Shikimate kinase, here from Lactobacillaceae, is the enzyme that phosphorylates shikimate on the route to aromatic amino acids. The site addressed by an 83-residue helical minibinder combined glycine-rich loops with neighbouring helices bearing both hydrophobic and charged side chains.

Target sequence: MKAIIIGFMGSGKTTVSRLLAQKLGCRAFDLDEYIVENERRSVKQIFEEDGEDYFRKREHELLLEILKEDAVLATGGGTPLREDNRMAMKNAGVPVILLEASSKETFERLQGDDTRPLATGLDETSLGNLKNQRRQAYEECADYAIKTDEMTPLEITEKISELL

Starting binder sequence: MSVYELARKLLENNPELVEIAEKIGKGMSEEEIREEIKKLLERMKEKGFSPEMAAFFLEYVAIYGVGVLESKLEEVFIEFYSQ

This is the structural model for those sequences.
Amino acid sequence: MKAIIIGFMGSGKTTVSRLLAQKLGCRAFDLDEYIVENERRSVKQIFEEDGEDYFRKREHELLLEILKEDAVLATGGGTPLREDNRMAMKNAGVPVILLEASSKETFERLQGDDTRPLATGLDETSLGNLKNQRRQAYEECADYAIKTDEMTPLEITEKISELL
Amino acid sequence: MSVYELARKLLENNPELVEIAEKIGKGMSEEEIREEIKKLLERMKEKGFSPEMAAFFLEYVAIYGVGVLESKLEEVFIEFYSQ
């Protein structure tokens, strides 16, 4: 394993992992793609047929498989939420790199004169707490964090290569 | 609240987004998939989803609810918000 890329969906982790693997002359893995390939069914089908616990067990098993490869890995945004996955990534002996998009207070929405539920049907406090819990999990296993704002995927890739 | 309880609430409160998401990939070319993802993002923006809320929805609701891979969604998401 050469590097592990983590972050929220939209952080650029998949694009950056592919560019980094190309630069390093190795394979790129996406963990969710690898699970789907090995299971020969969609993530939705896995959840419906065998449940979330089965999916998370397979995720961990296949993570351990990929960690033995000479490659760059992008995980799903939820992979770091499990302690066993965090420990496996921390113990891999390679950099775990968190890509962070803007952390502006975009959860807060100003309603007009009347307070109303968010258009999403979610309470802002619950969403904020969930995002913070997720960020904490990311920070527990990441060796480096890169703010991706105003950076192209190629610029991010070059910065990561300097850390390796 | 767990990520999956949150995802369930999003589905229950946004059936029109689920309807759009469920069509993605069914007999579609790569370009058609990209256009449907853009449509989904535009509808989320119209409903007041911030970019971060839209990314959260796509990661947990669309991926786990409708089976579209996160990697395909991310390409279109980044393009949509990069202008």

All structures and binding outcomes described here came from computation, not experiment. Each trial edited the working design, meaning the best binder up to that point.

## Trial 1: L69I and E74D

Binder L69 lay against target E33 and V36, while binder E74 hydrogen-bonded to the target backbone at G10, G12, K13 and T14. Against the working design, the L69I/E74D variant tied on predicted affinity and was not kept. No reliable pose emerged, though both edits preserved side-chain character, which may explain the tolerance.

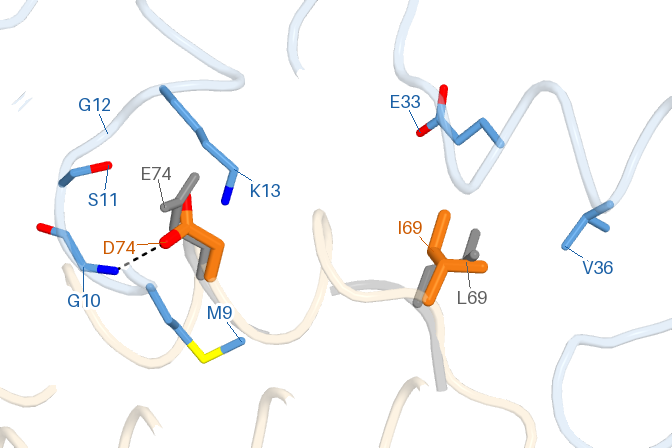
Binder edits E74D and L69I (old side chains gray, new orange) are shown with target G10, K13, E33 and V36 (blue). Only one of the repeated predictions is pictured each time, with dashes for its possible hydrogen bonds; the discussion ignores those that don't recur across predictions.

## Trial 2: E59V and L73M

Binder E59, in helix 4, formed a salt bridge with target R134 and hydrogen bonds to the backbone of M9 and G78; binder L73 grazed target M9. Together, E59V and L73M were predicted to spare affinity, and neither was retained. The new contacts were uncertain, but the glutamate's polar interactions appeared dispensable.

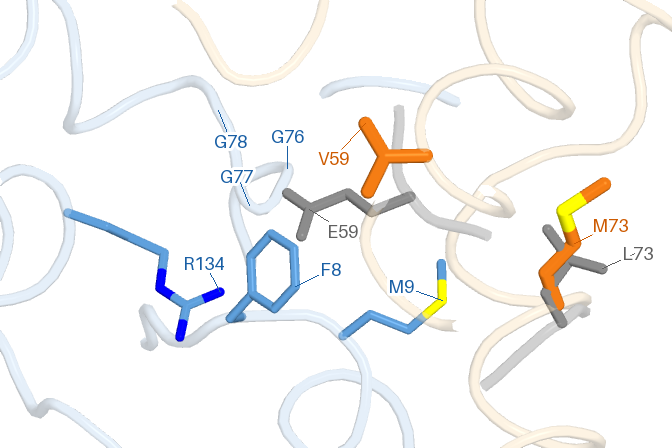
E59V and L73M are shown with target M9, G78 and R134.

## Trial 3: L10F and L58E

Binder L10, in helix 1, rested on target L122, and binder L58 on target M9. Carrying L10F and L58E, the binder was expected to bind worse than the working design. Its placement was unresolved; either added bulk or a charge beside methionine could have been responsible.

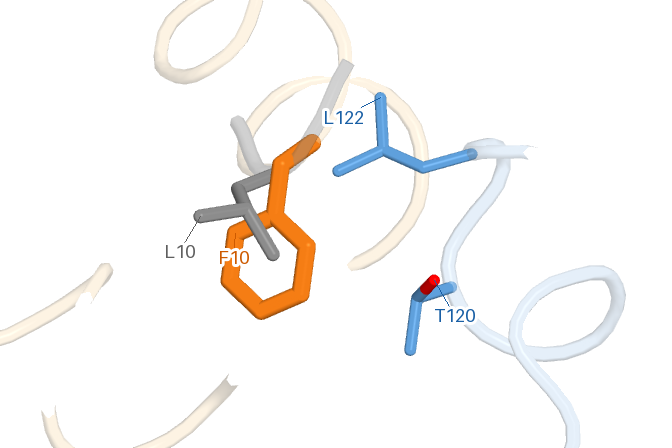
L10F is shown with target T120 and L122.

## Trial 4: M1A and L10P

Binder M1 had no persistent target contact, whereas L10 touched target L122. M1A and L10P left a weaker predicted binder. No dependable pose was available, but proline lacks a backbone hydrogen-bond donor and plausibly disturbed helix 1.

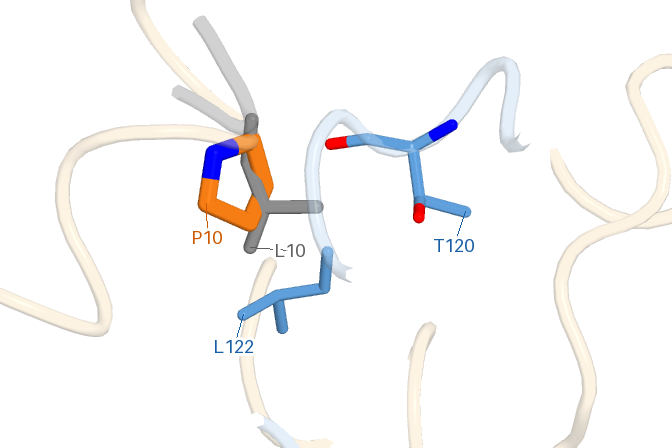
L10P is shown with target T120 and L122.

## Trial 5: N13Y and A55Y

Binder N13 hydrogen-bonded to the backbone of target G121, and binder A55 sat against target M9. The computed effect of N13Y with A55Y was unfavorable for binding. Crowding by either ring was possible, although the complex could not be modelled reliably.

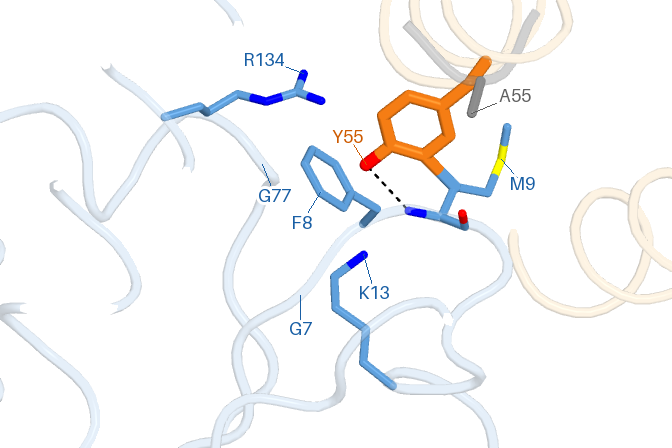
A55Y is shown with target F8, M9 and R134.

## Trial 6: S50G and E75D

Binder S50, in a loop, brushed target T106, and binder E75 formed a salt bridge with target R18. The S50G/E75D variant matched the working design in predicted affinity and was set aside. Its geometry was uncertain, but neither original side chain seemed essential.

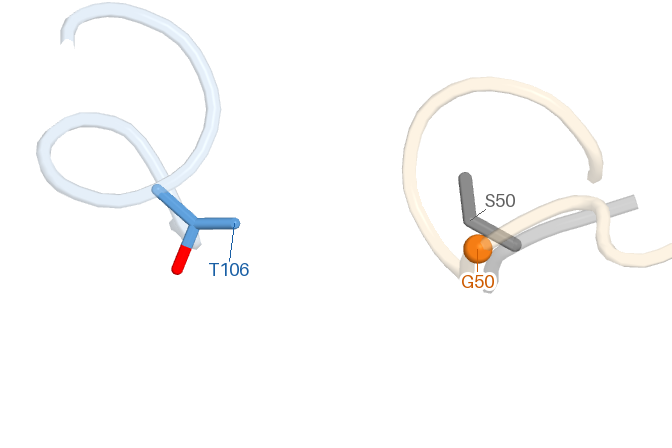
S50G is shown with target T106.

## Trial 7: L6K and E59A

Binder L6 nestled against target L122 and L130, while binder E59 paired with target R134. L6K with E59A compromised predicted affinity. No trustworthy pose resulted; placing lysine against two leucines was a plausible cost, though the edits were not separated.

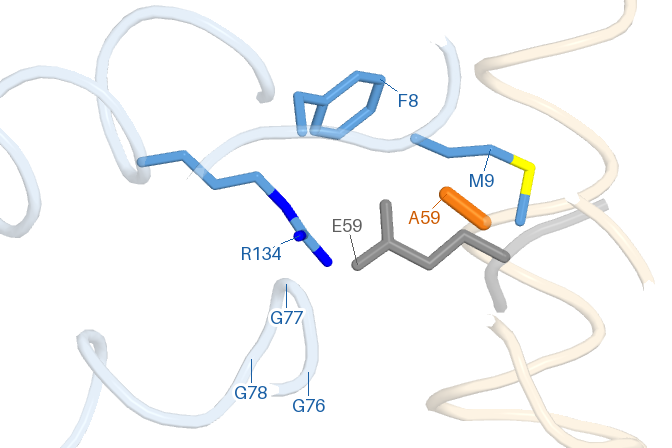
E59A is shown with target M9, G78 and R134.

## Trial 8: E59A and I63Y

Binder E59 engaged target M9, G77, G78 and R134, whereas binder I63, a helical turn away, only skimmed target V43 and K44. Carrying E59A and I63Y, the binder was predicted to bind better and became the working design.

Binder A59 touched target F8. Binder Y63 lay against target R56 and G78, with a backbone hydrogen bond to R56, while binder Y4 lost its packing with target E52 and its hydrogen bond to R56. Removing a partly buried charge or adding aromatic surface may have helped, but neither edit could be credited alone.

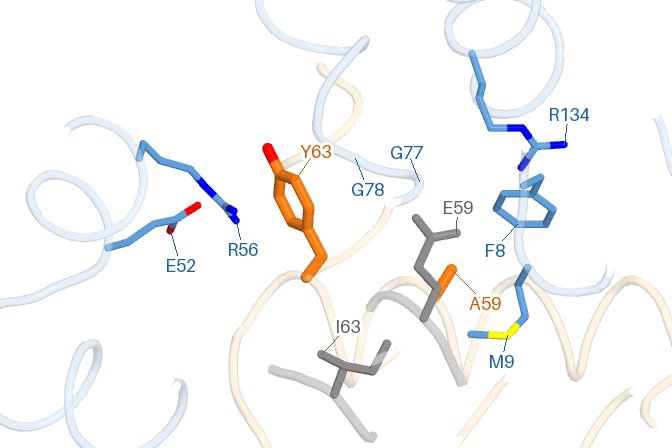
E59A and I63Y are shown with target F8, R56, G78 and R134.

## Trial 9: L69D

Binder L69, in the loop before helix 5, now contacted target D32 and E33. L69D left a much weaker predicted binder and was rejected. Although the pose was unresolved, repulsion from those two carboxylates and lost nonpolar contact were likely causes, consistent with the earlier tolerance of isoleucine.

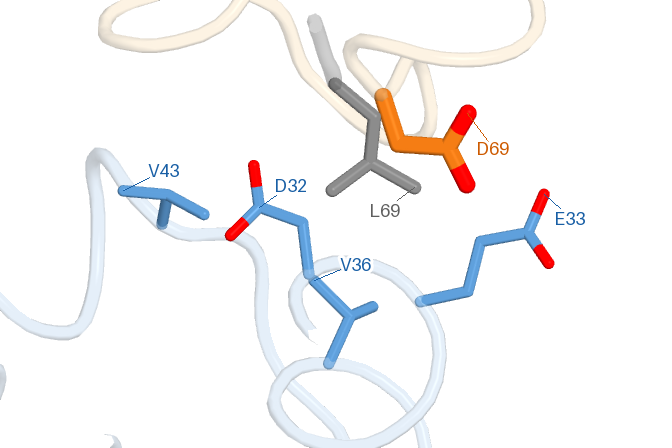
L69D is shown with target D32, E33 and V36.

## Trial 10: Y63M and G65E

Binder Y63 contacted target R56 and G78, and binder G65 lightly touched target V43, K44 and F47. The computed effect of Y63M with G65E was neutral for binding, so the working design stood. Binder M63 met target F47, and binder E65 made a backbone hydrogen bond to target K44. These contacts, with a new salt bridge from binder E52 to target R134, may have offset the ring's loss.

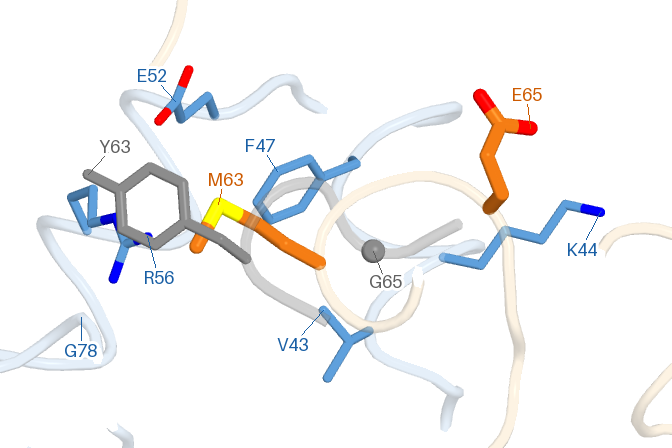
Y63M and G65E are shown with target K44, F47 and R56.

## Trial 11: E52Y and F77H

Binder E52 made only glancing contact with target K104, and binder F77 covered target G10. Against the working design, the E52Y/F77H variant lost heavily on predicted affinity. Without a reliable pose, the contacts could not explain the loss or assign it to one edit.

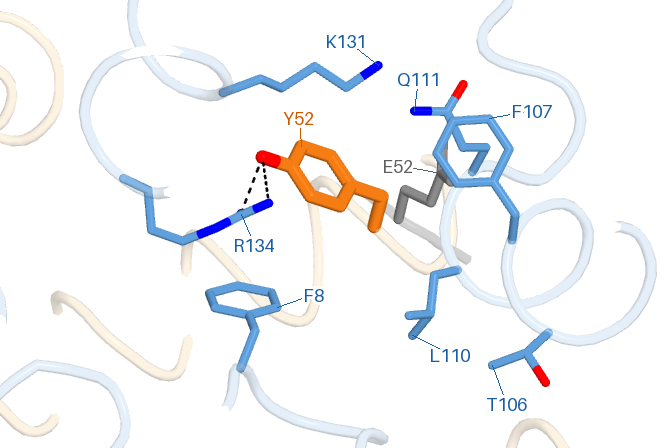
Binder edit E52Y is shown with target F107, K131 and R134.

## Trial 12: F56L

Binder F56, in helix 4, sat among target F8, L127, L130 and K131. F56L greatly boosted predicted affinity and was carried forward.

Leucine retained the contacts with target F8, L127 and L130. Elsewhere, binder Y60 gained packing against target R134, and binder Y63 against target L81. The smaller hydrophobic side chain probably let helix 4 settle more closely along the target, improving contacts beyond the edited position.

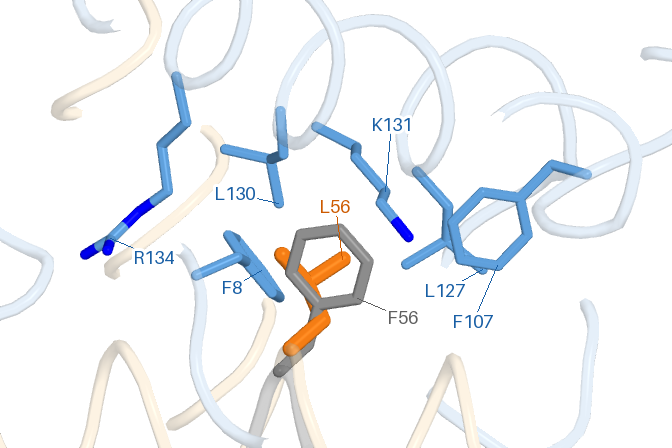
F56L is shown with target F8, L127, L130 and K131.

## Trial 13: A59F and Y63F

Binder A59 now scarcely reached target M9 and R134, while binder Y63 contacted target R56, G78 and L81. Carrying A59F and Y63F, the binder was expected to bind like the working design and was not adopted. F63 preserved the tyrosine's contacts, suggesting that the hydroxyl was unnecessary. F59 reached target F8, G77, G78, L81 and R134, but binder M53 and L56 lost target L127, and binder Y60 lost its hydrogen bond to target R134. These changes may have cancelled out.

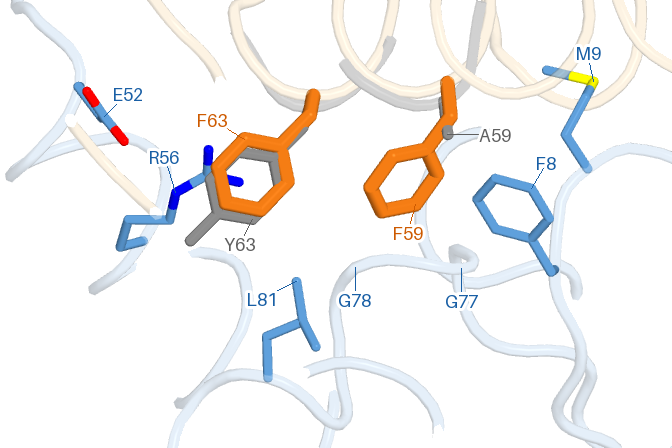
Y63F and A59F are shown with target F8, R56, G78 and L81.

## Trial 14: Y60N

Binder Y60 lay against target L130 and R134 and hydrogen-bonded to the latter. Y60N left a far weaker binder in the prediction. Asparagine kept a hydrogen bond to R134 but lost the packing, and binder L56 parted from target L127. The ring's surface therefore seemed to supply something that hydrogen bonding alone could not.

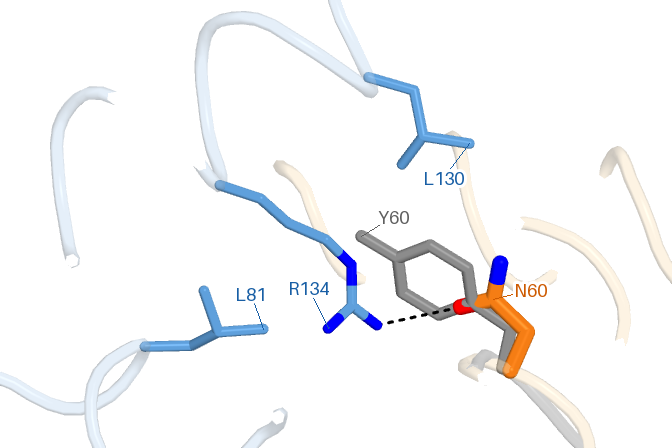
Y60N is shown with target L81, L130 and R134.

## Trial 15: L10W

Binder L10 fitted among target T120, L122 and L130. The modelled effect of L10W was unfavorable for binding. Tryptophan hydrogen-bonded to the target T120 backbone and touched G121, L122, L127 and L130, but binder F49, M53 and L56 lost target A119, L118 and L127, respectively. The large ring apparently gained contacts at its neighbours' expense.

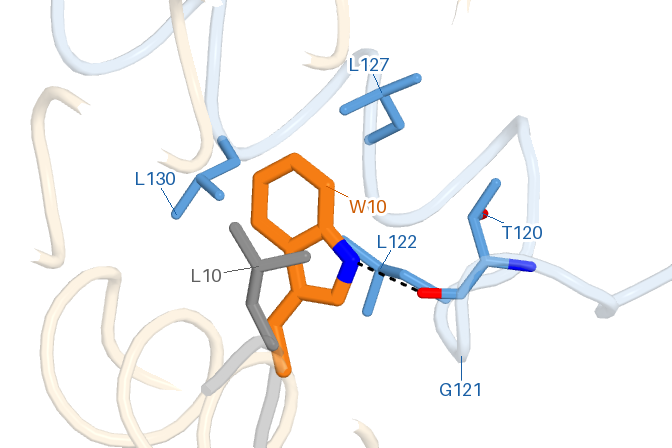
L10W is shown with target T120, L122, L127 and L130.

## Trial 16: N13Q and Y64F

Binder N13 touched target G121 and hydrogen-bonded to its backbone, while binder Y64 leaned on target E52. The N13Q/Y64F variant won on predicted affinity and became the working design. Q13 still touched G121 without the hydrogen bond, and F64 only grazed target F47 and E52. Binder Y4 gained packing and a hydrogen bond with target E52, perhaps because removing the hydroxyl at position 64 made room.

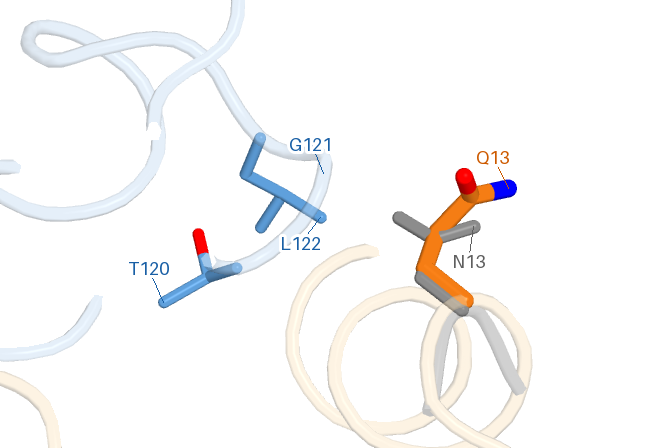
N13Q is shown with target T120, G121 and L122.

## Trial 17: F64Y

Binder F64 had only marginal contact with target F47 and E52. F64Y, which restored tyrosine while retaining binder Q13, compromised predicted affinity and was discarded. Y64 again contacted target E52, and binder Y4 lost both interactions with that glutamate. This isolated a benefit of phenylalanine and suggested that the two tyrosines competed for one partner.

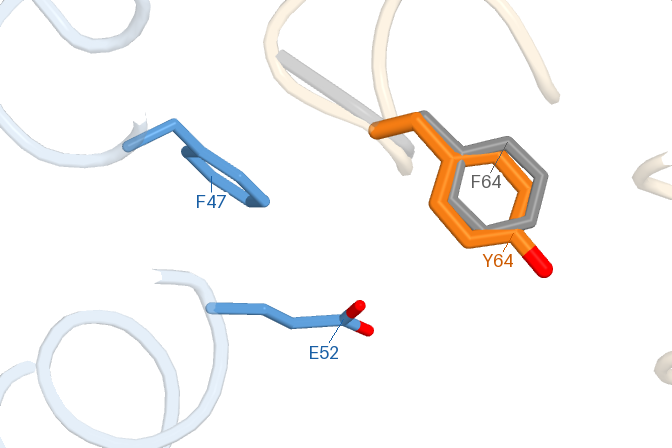
F64Y is shown with target F47 and E52.

## Final design and target preferences

The best design came from trial 16 and carried N13Q, F56L, E59A, I63Y and Y64F. It was predicted to bind far better than the starting binder, with a confidently modelled interface.

Final binder sequence: MSVYELARKLLEQNPELVEIAEKIGKGMSEEEIREEIKKLLERMKEKGFSPEMAALFLAYVAYFGVGVLESKLEEVFIEFYSQ

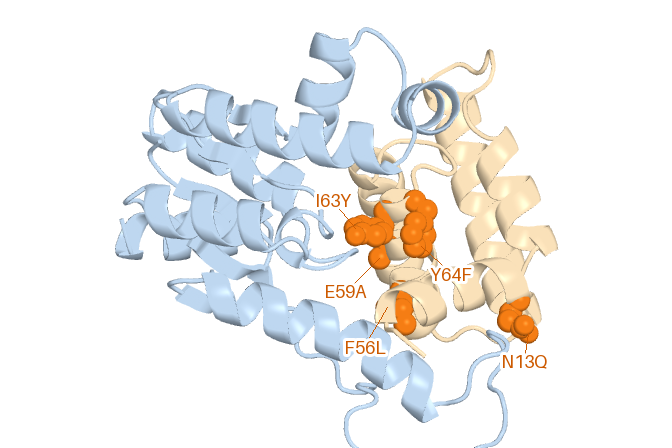
The final complex is shown with the target pale blue, the binder pale orange and the side chains differing from the start as orange spheres.

The predictions favored closely fitted hydrophobic side chains along binder helix 4: leucine at 56 against target F8, L127 and L130, and tyrosine at 60 against target L130 and R134. Either aromatic ring tried at binder position 63 reached target R56, G78 and L81, although methionine was tolerated in a paired edit. Position 59 needed no charge, and phenylalanine was preferred at 64, apparently leaving target E52 available to binder Y4.

On either side, binder L6 and L10 covered the target surface around L122 and L130, while binder A55 and L58 met target M9. Binder E70 and E74 paired with target K13 and hydrogen-bonded to the glycine-rich loops, although the need for those charges was not tested.

Single edits argued against aspartate at binder position 69, asparagine at 60 and tryptophan at 10. Paired edits cautioned, less directly, against lysine at 6, glutamate at 58, proline or phenylalanine at 10, tyrosine at 13, 52 or 55, and histidine at 77. Overall, the predictions favored side chains that filled their own site while leaving their neighbours in contact with the target.